The target is a siderophore-interacting protein from Streptomyces, or possibly one domain of it. The binding site spans several strands, nearby loops and a helix near the C-terminus. The binder is an antibody Fv.

Target sequence: MRITLAVHMETGDRAGASDDLYGWLRQDPELRGLVRRESPLDAPAGAMGASSEVLTLVLAPDGPTAAVGAAVVVWLQNRRGNQTVTIHQPTGTQVVVSAEQVRALTAQGATELAQRVAEALQQ

Starting design: VH: QVQLVQSGAEVKKPGASVKVSCKAFGYTFDKYAIHWVRQAPGQGLEWVGWIFSDIGETNYAQKFQGRVTMTRDTSISTAYMELSRLRSDDTAVYYCARNGADYNGFAIWGQGTMVTVSS VL: DIQMTQSPSSVSASVGDRVTIACRASESISKQLNWYQQRPGKAPQLLIYAKSKLESGVPSRFSGSGSGTDFTLTINSLQPEDFATYYCQQTEEVPLTFGGGTKLEIK

Modelled complex:
Amino acid sequence: MRITLAVHMETGDRAGASDDLYGWLRQDPELRGLVRRESPLDAPAGAMGASSEVLTLVLAPDGPTAAVGAAVVVWLQNRRGNQTVTIHQPTGTQVVVSAEQVRALTAQGATELAQRVAEALQQ
Amino acid sequence: QVQLVQSGAEVKKPGASVKVSCKAFGYTFDKYAIHWVRQAPGQGLEWVGWIFSDIGETNYAQKFQGRVTMTRDTSISTAYMELSRLRSDDTAVYYCARNGADYNGFAIWGQGTMVTVSS
Amino acid sequence: DIQMTQSPSSVSASVGDRVTIACRASESISKQLNWYQQRPGKAPQLLIYAKSKLESGVPSRFSGSGSGTDFTLTINSLQPEDFATYYCQQTEEVPLTFGGGTKLEIK
Repeated sequence: MRITLAVHMETGDRAGASDDLYGWLRQDPELRGLVRRESPLDAPAGAMGASSEVLTLVLAPDGPTAAVGAAVVVWLQNRRGNQTVTIHQPTGTQVVVSAEQVRALTAQGATELAQRVAEALQQ
Repeated sequence: QVQLVQSGAEVKKPGASVKVSCKAFGYTFDKYAIHWVRQAPGQGLEWVGWIFSDIGETNYAQKFQGRVTMTRDTSISTAYMELSRLRSDDTAVYYCARNGADYNGFAIWGQGTMVTVSS
Repeated sequence: DIQMTQSPSSVSASVGDRVTIACRASESISKQLNWYQQRPGKAPQLLIYAKSKLESGVPSRFSGSGSGTDFTLTINSLQPEDFATYYCQQTEEVPLTFGGGTKLEIK
């Protein structure tokens, strides 16, 4: 299963946030070899750079969806600002996680959110 | 409330192209993909493809690859499907559809656009 | 590709009857199976998602069940407004595919 992660924000450095998420995902041993930066094919030349908007992961059918869910939630917890991570599935489904959503939660609530994200990615 | 409104019926000759629009109301357009589904008269439903409204990425059913182009204009919350090199067996009602908020199922459908291809 | 086969292609029934419609997938499906109702001249309407979950506003006389490759839609106590065509759909993988439909007719 190929999934695409996009960082959305109303203001700020989207390209920088996307690169930061890339670095974060590579710190996870289960995700490190699976994540790539992808250039949006319709992006203007030089405007965003090849890897600034989207990240892709290729997961086996029983792949580390729990690791993806946890990594995204924890990343949003630790970010300043009000960004959103949208996870795009090959079936045309989107899973949306916002910094605002995550910040409203206790540590246990954040763990439960990561589990719900993982379950959504398992179809 | 939440609604998809499509462009009107089209009559085309074989070899022409058609572009159907699908305007979204009542929700944040960027948060959902738009799917396209067609139905020939008296026949079943056939999935054509999807477009992610936020990133513009597309996926087309193999039989339409090379003839269909899906686009969107986020500034007016509108998705488009263009089908080229029309043949008589492309005669169908074309629907746009969207998943429900937290699940995979087309909870929201446009009213459909009849495309008739005849010489 | 996952092919969806519906049976029967049509069924005649009376108001108050219990009707069961079958859908078979060419490959095992975890839980990404939907059911739609389509009335003549109208867009399809979602009834059931994730095998067995009722869409908001759908009467409880509709139920879905199944696992693996075999799935069913059951309508308990058929009402006049239930005479329509029913489609199953898998959303496990692209291309998304529908069953051929089951036309439910009066009598």

Numbering runs sequentially along each chain and follows no antibody scheme. On the target, H88 and Q94 lie on strands joined by a turn at P90 and T91, H8 lies on another strand, and Q123 follows the helix. All structures and binding effects described here are computed, and none is measured.

## Trial 1

The light-chain changes are E to D at position 92 and L to D at position 96, both in CDR-L3. E92 grazes target T91 and Q123, while L96 rests against T91. Compared with the starting design, the predicted outcome is a large loss. The variant has no reliable placement on the target. One likely cause is the cost of burying a charge where leucine covered the turn.

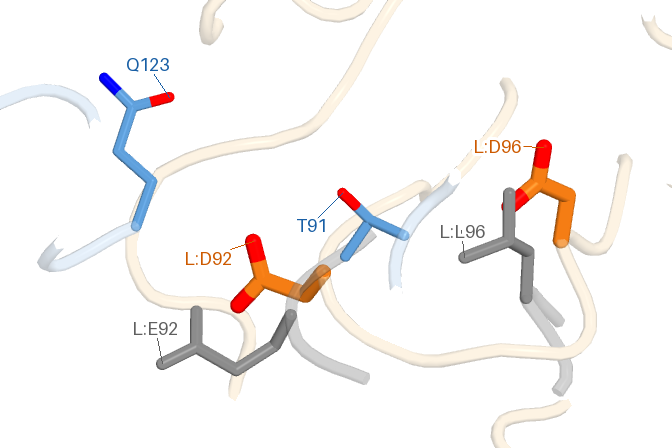
Light-chain E to D at position 92 and L to D at position 96, with old side chains gray, new ones orange, and target T91 and Q123 blue. Throughout, dashed lines are the polar contacts of just the one model drawn; the text follows the consensus of the predictions, so the two can differ.

## Trial 2

Heavy-chain I to Q at position 55 accompanies light-chain K to H at position 31. I55 lies against target H88, and K31 brushes target Q123. With these changes in place, modelled binding is weaker than for the starting design. The antibody shifts, Q55 finds no steady partner, and H31 only skims target Q122 and Q123. Losing nonpolar cover over H88 may contribute.

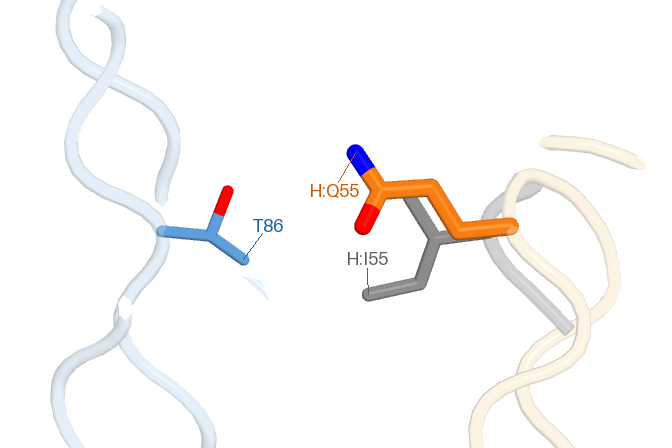
Heavy-chain I to Q at position 55 near target T86, with the old binder laid onto the new pose.

## Trial 3

The heavy-chain changes are Y to F at position 32 and N to A at position 104. Y32 lightly touches target Q94, while N104, in CDR-H3, hydrogen-bonds to target T93. Given this pair, binding is expected to improve, and the variant becomes the best design so far. F32 and A104 make only faint contact with those same partners, but heavy-chain S53 gains a backbone hydrogen bond to Q94. The benefit may come indirectly from better seating of the loops, and neither change can be credited alone.

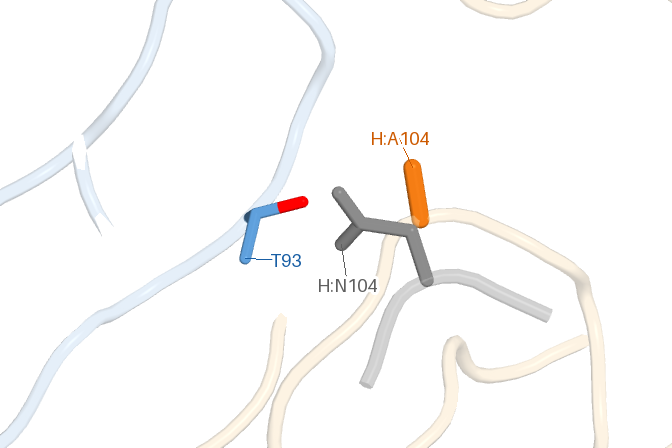
Heavy-chain N to A at position 104 beside target T93.

## Trial 4

Heavy-chain F to Q at position 52 is paired with light-chain K to S at position 31. F52, in CDR-H2, lies across target H88, G92 and Q94, whereas K31 just reaches target Q122 and Q123. Against the best design so far, the prediction is a large loss. No dependable pose emerges. A flexible, polar glutamine probably cannot replace a flat ring against these strands.

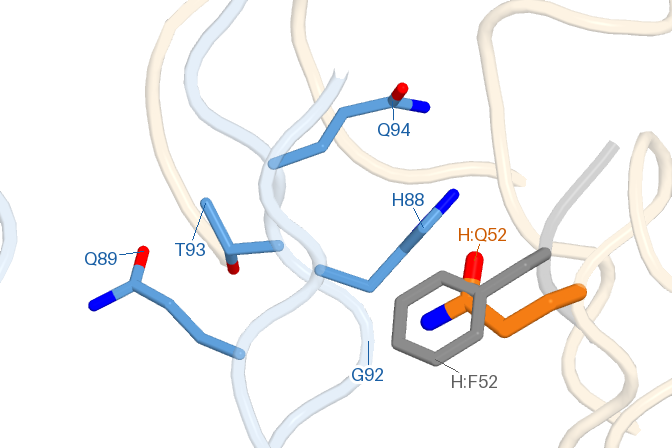
Heavy-chain F to Q at position 52, with target H88, G92 and Q94.

## Trial 5

This trial combines heavy-chain D to T at position 30 with light-chain Q to N at position 32. D30 makes a backbone hydrogen bond to target Q94, and Q32 leans on target Q123. With both in place, predicted binding is stronger than for the best design so far, and both are kept. T30 preserves the bond, N32 touches Q123 more lightly, and heavy-chain H35 replaces A33 against target G92. These small differences do not clearly explain the gain.

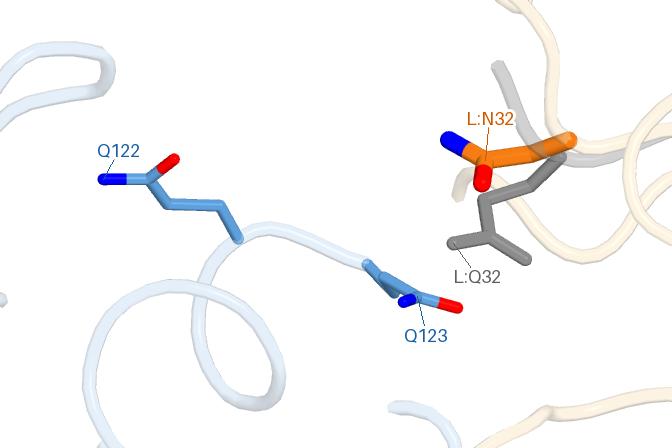
Light-chain Q to N at position 32 near target Q122 and Q123.

## Trial 6

The heavy-chain changes are S to D at position 53 and N to S at position 99. S53 forms a backbone hydrogen bond to target Q94, and N99 grazes target G92 and T93. Given these changes, expected binding is greatly diminished. The pose is uncertain, but a new charge may be poorly tolerated where CDR-H2 approaches Q94.

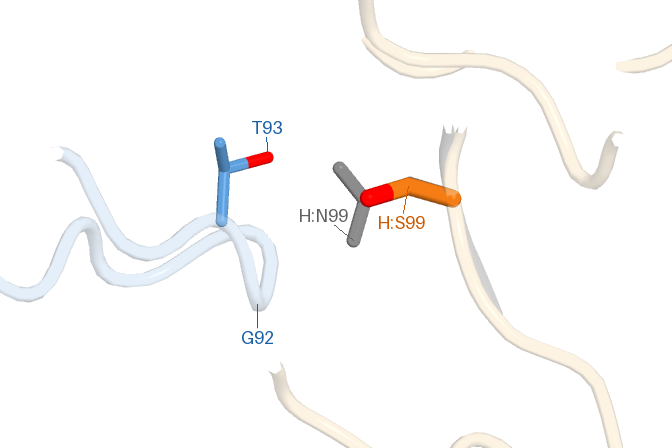
Heavy-chain N to S at position 99 near target G92 and T93, with the variant laid onto the earlier pose.

## Trial 7

Two heavy-chain aspartates change: D to I at position 54 and D to F at position 102. D54 hydrogen-bonds to target H8 and H88, while D102 scarcely reaches target Q123. Relative to the best design so far, the computed outcome is a loss. In a shifted pose, I54 meets target A6 and V54, and F102 meets target V95, L113, R116 and V117. Isoleucine's side chain cannot hydrogen-bond to the histidines, a cost that plausibly outweighs the added nonpolar contact.

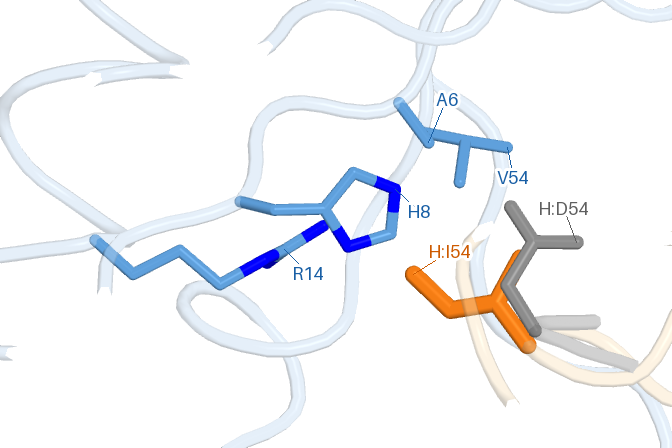
Heavy-chain D to I at position 54 near target A6, H8 and V54, with the old binder laid onto the new pose.

## Trial 8

The heavy-chain changes are F to I at position 52 and Y to L at position 103. F52 covers target H88, G92 and Q94, and Y103 brushes target Q123. With this pair in place, modelled binding is far weaker than for the best design so far. I52 retains only H88, and L103 skims target T93 and Q123. The antibody moves, losing hydrogen bonds to Q94 and H88, which suggests that position 52 needs the ring's shape as well as its nonpolar character.

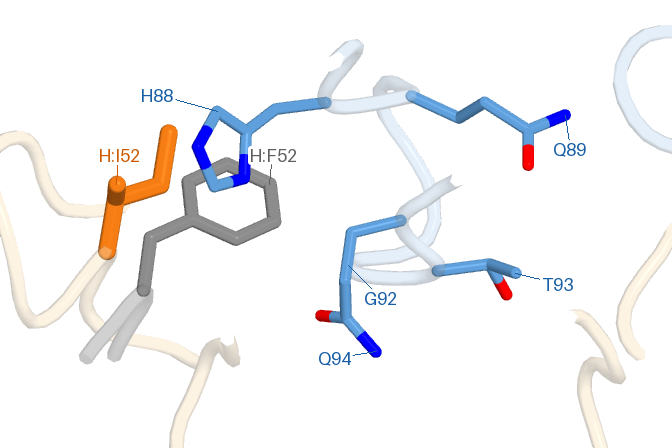
Heavy-chain F to I at position 52, with target H88, G92 and Q94.

## Trial 9

Here the heavy-chain changes are H to K at position 35 and F to N at position 52. H35 hydrogen-bonds to the backbone of target G92, which F52 also covers along with H88 and Q94. Given both changes, binding is expected to fall sharply. The complex cannot be modelled with confidence. Glycine allows a close approach to the backbone, and both replacements may spoil that fit.

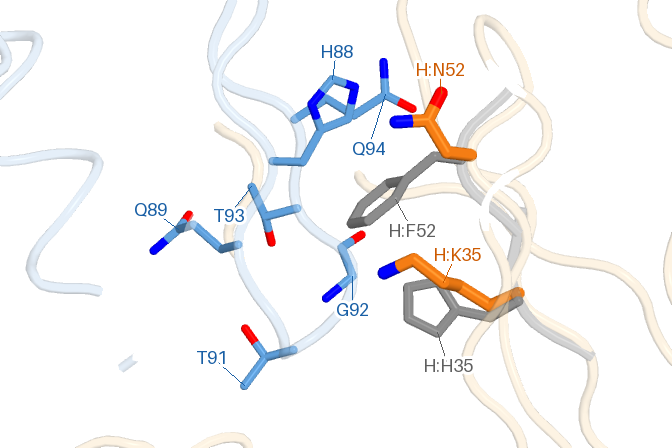
Heavy-chain H to K at position 35 and F to N at position 52 near target H88 and G92, with the variant laid onto the earlier pose.

## Trial 10

Heavy-chain CDR-H2 takes W to V at position 50 and F to L at position 52. W50 lies over target P90, T91 and G92 and hydrogen-bonds to the P90 backbone, while F52 covers the adjoining strands. The predicted result is a large loss against the best design so far. No convincing pose is found. The smaller side chains probably leave gaps, and valine lacks tryptophan's hydrogen-bonding ring nitrogen.

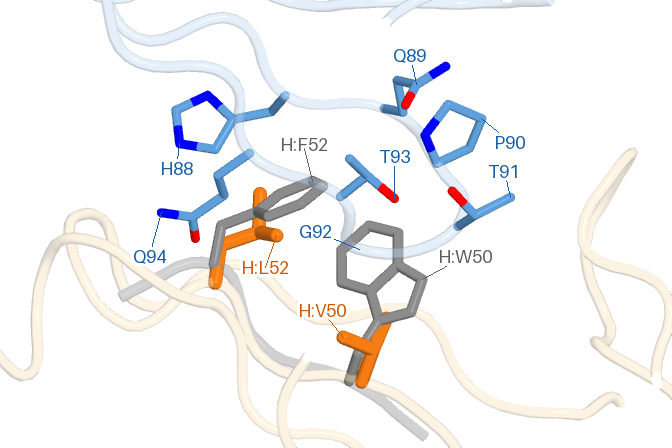
Heavy-chain W to V at position 50 and F to L at position 52, with target H88 through Q94.

## Trial 11

Heavy-chain T to Q at position 30 comes with light-chain N to F at position 32. T30 has a backbone hydrogen bond to target Q94, and N32 lightly touches target Q123. With these in place, computed binding is much weaker than for the best design so far. F32 settles against target Q122 and Q123, but Q30 only grazes target H8. The pose shifts, and heavy-chain S53 and D54 lose their bonds to Q94 and H88, respectively. Added contact at the edge apparently cannot offset this disruption.

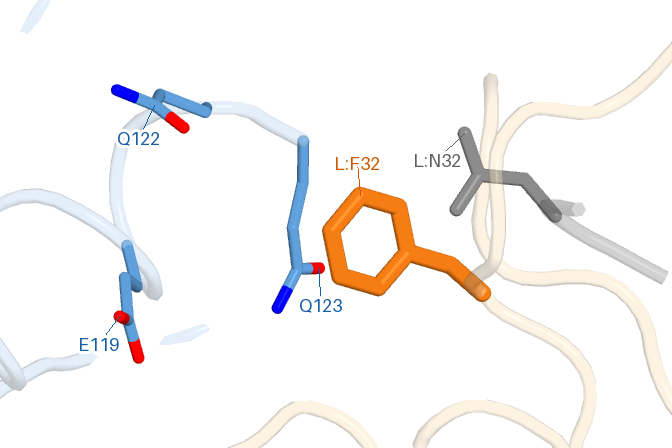
Light-chain N to F at position 32, with target E119, Q122 and Q123.

## Trial 12

The heavy-chain changes are T to S at position 30 and D to N at position 54. T30 bonds to target Q94, and D54 to target H8 and H88. Given this pair, expected binding is greatly reduced. The antibody shifts, and both new residues touch H8, S30 only faintly, without the earlier hydrogen bonds. Asparagine is close to aspartate in size, so the histidines may need a carboxylate, although the change at position 30 could also contribute.

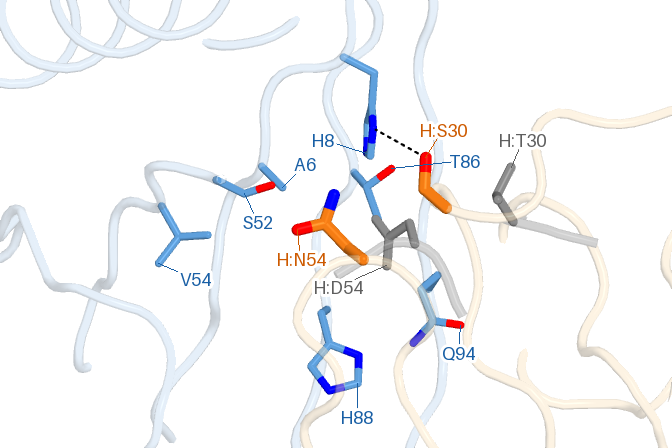
Heavy-chain T to S at position 30 and D to N at position 54, with target H8, H88 and Q94.

## Trial 13

Heavy-chain D to F at position 102 is combined with light-chain E to K at position 93. D102 has marginal contact with target Q123, as E93 has with target T91. Against the best design so far, the predicted outcome is a gain, and both changes are carried forward. F102 nestles against target V95 and the helix residues R116, V117 and A120, while K93 remains peripheral. Covering this largely nonpolar patch is the likelier explanation, which also points to position 54 as the source of the loss in trial 7.

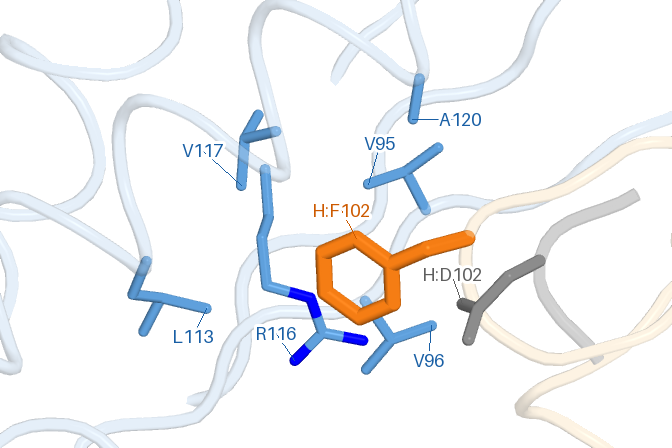
Heavy-chain D to F at position 102, with target V95, R116, V117 and A120.

## Trial 14

The heavy-chain changes are F to N at position 52 and D to N at position 54. F52 spans target H88, G92 and Q94, and D54 bonds to target H8 and H88. With both asparagines in place, predicted binding is far weaker than for the best design so far. No trustworthy pose results, plausibly because H88 loses its aromatic and acidic partners together.

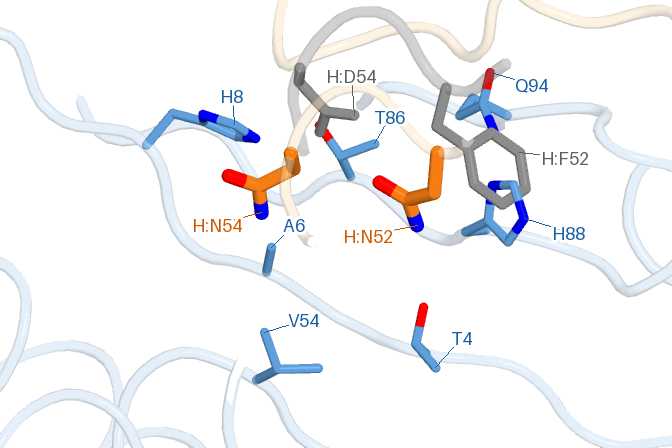
Heavy-chain F to N at position 52 and D to N at position 54, with target H8, H88 and Q94.

## Trial 15

The heavy-chain changes are A to Q at position 33 and S to H at position 53. Both original residues make backbone hydrogen bonds to target Q94. Given these changes, binding is expected to drop steeply. The placement is unreliable, but bulkier side chains may keep the loops from closing around Q94.

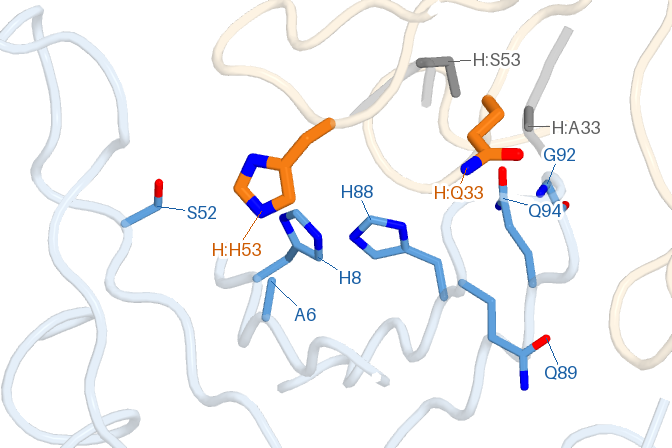
Heavy-chain A to Q at position 33 and S to H at position 53, with target H88, G92 and Q94.

## Trial 16

The heavy-chain changes are K to L at position 31 and W to R at position 50. K31 makes a backbone hydrogen bond to target Q94 and rests on V96, while W50 covers the target's turn from P90 to G92. Compared with the best design so far, the computed outcome is a large loss. The pose is unresolved. Charged, flexible arginine is probably a poor substitute for the broad ring, though leucine may share responsibility.

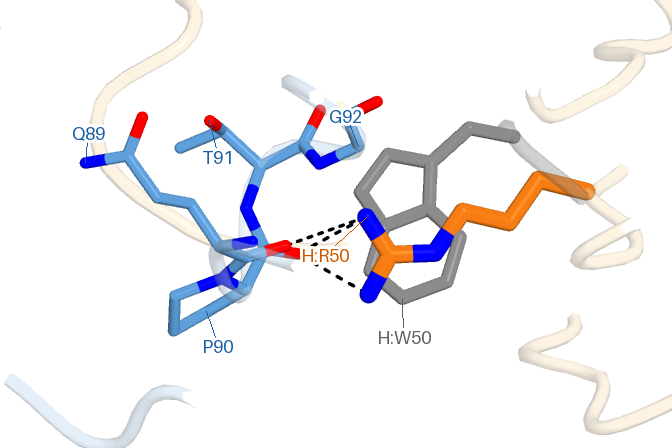
Heavy-chain W to R at position 50, with target P90, T91 and G92.

## The resulting design

The best design overall comes from trial 13 and is predicted to bind far better than the start. It carries heavy-chain T30, F32, F102 and A104, with light-chain N32 and K93.

Final design: VH: QVQLVQSGAEVKKPGASVKVSCKAFGYTFTKFAIHWVRQAPGQGLEWVGWIFSDIGETNYAQKFQGRVTMTRDTSISTAYMELSRLRSDDTAVYYCARNGAFYAGFAIWGQGTMVTVSS VL: DIQMTQSPSSVSASVGDRVTIACRASESISKNLNWYQQRPGKAPQLLIYAKSKLESGVPSRFSGSGSGTDFTLTINSLQPEDFATYYCQQTEKVPLTFGGGTKLEIK

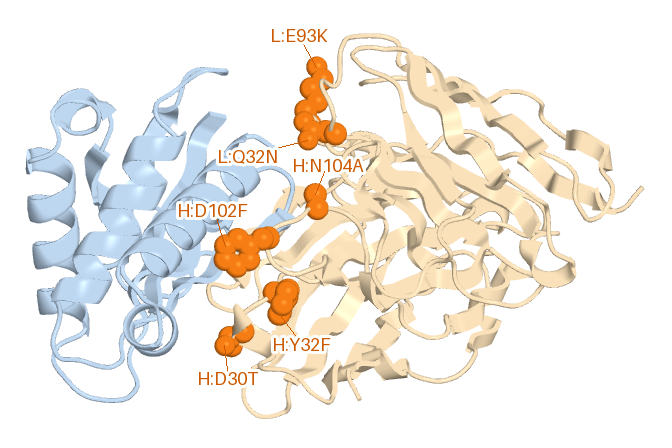
The whole final complex, with the target pale blue, the binder pale orange, and side chains that differ from the start as orange spheres.

The predictions favor an interface carried mainly by heavy-chain residues, though paired changes make each position's role an inference. Aromatic W50 and F52 cover the target's turn and strands, supported by H35 and nonpolar I55. Acidic D54 engages target H8 and H88. Heavy-chain positions 30, 31, 33 and 53 hold target Q94 through backbone hydrogen bonds, with threonine favored at 30 and small, uncharged residues at 33 and 53. Around this core, heavy-chain F102 suits the patch between strand and helix, and light-chain L96 gives target T91 a nonpolar partner.

The predictions disfavor replacing the rings at heavy-chain 50 and 52, removing the carboxylate at 54, crowding target Q94, or placing charge directly against the turn. New peripheral contacts appear worthwhile only when the central hydrogen bonds survive.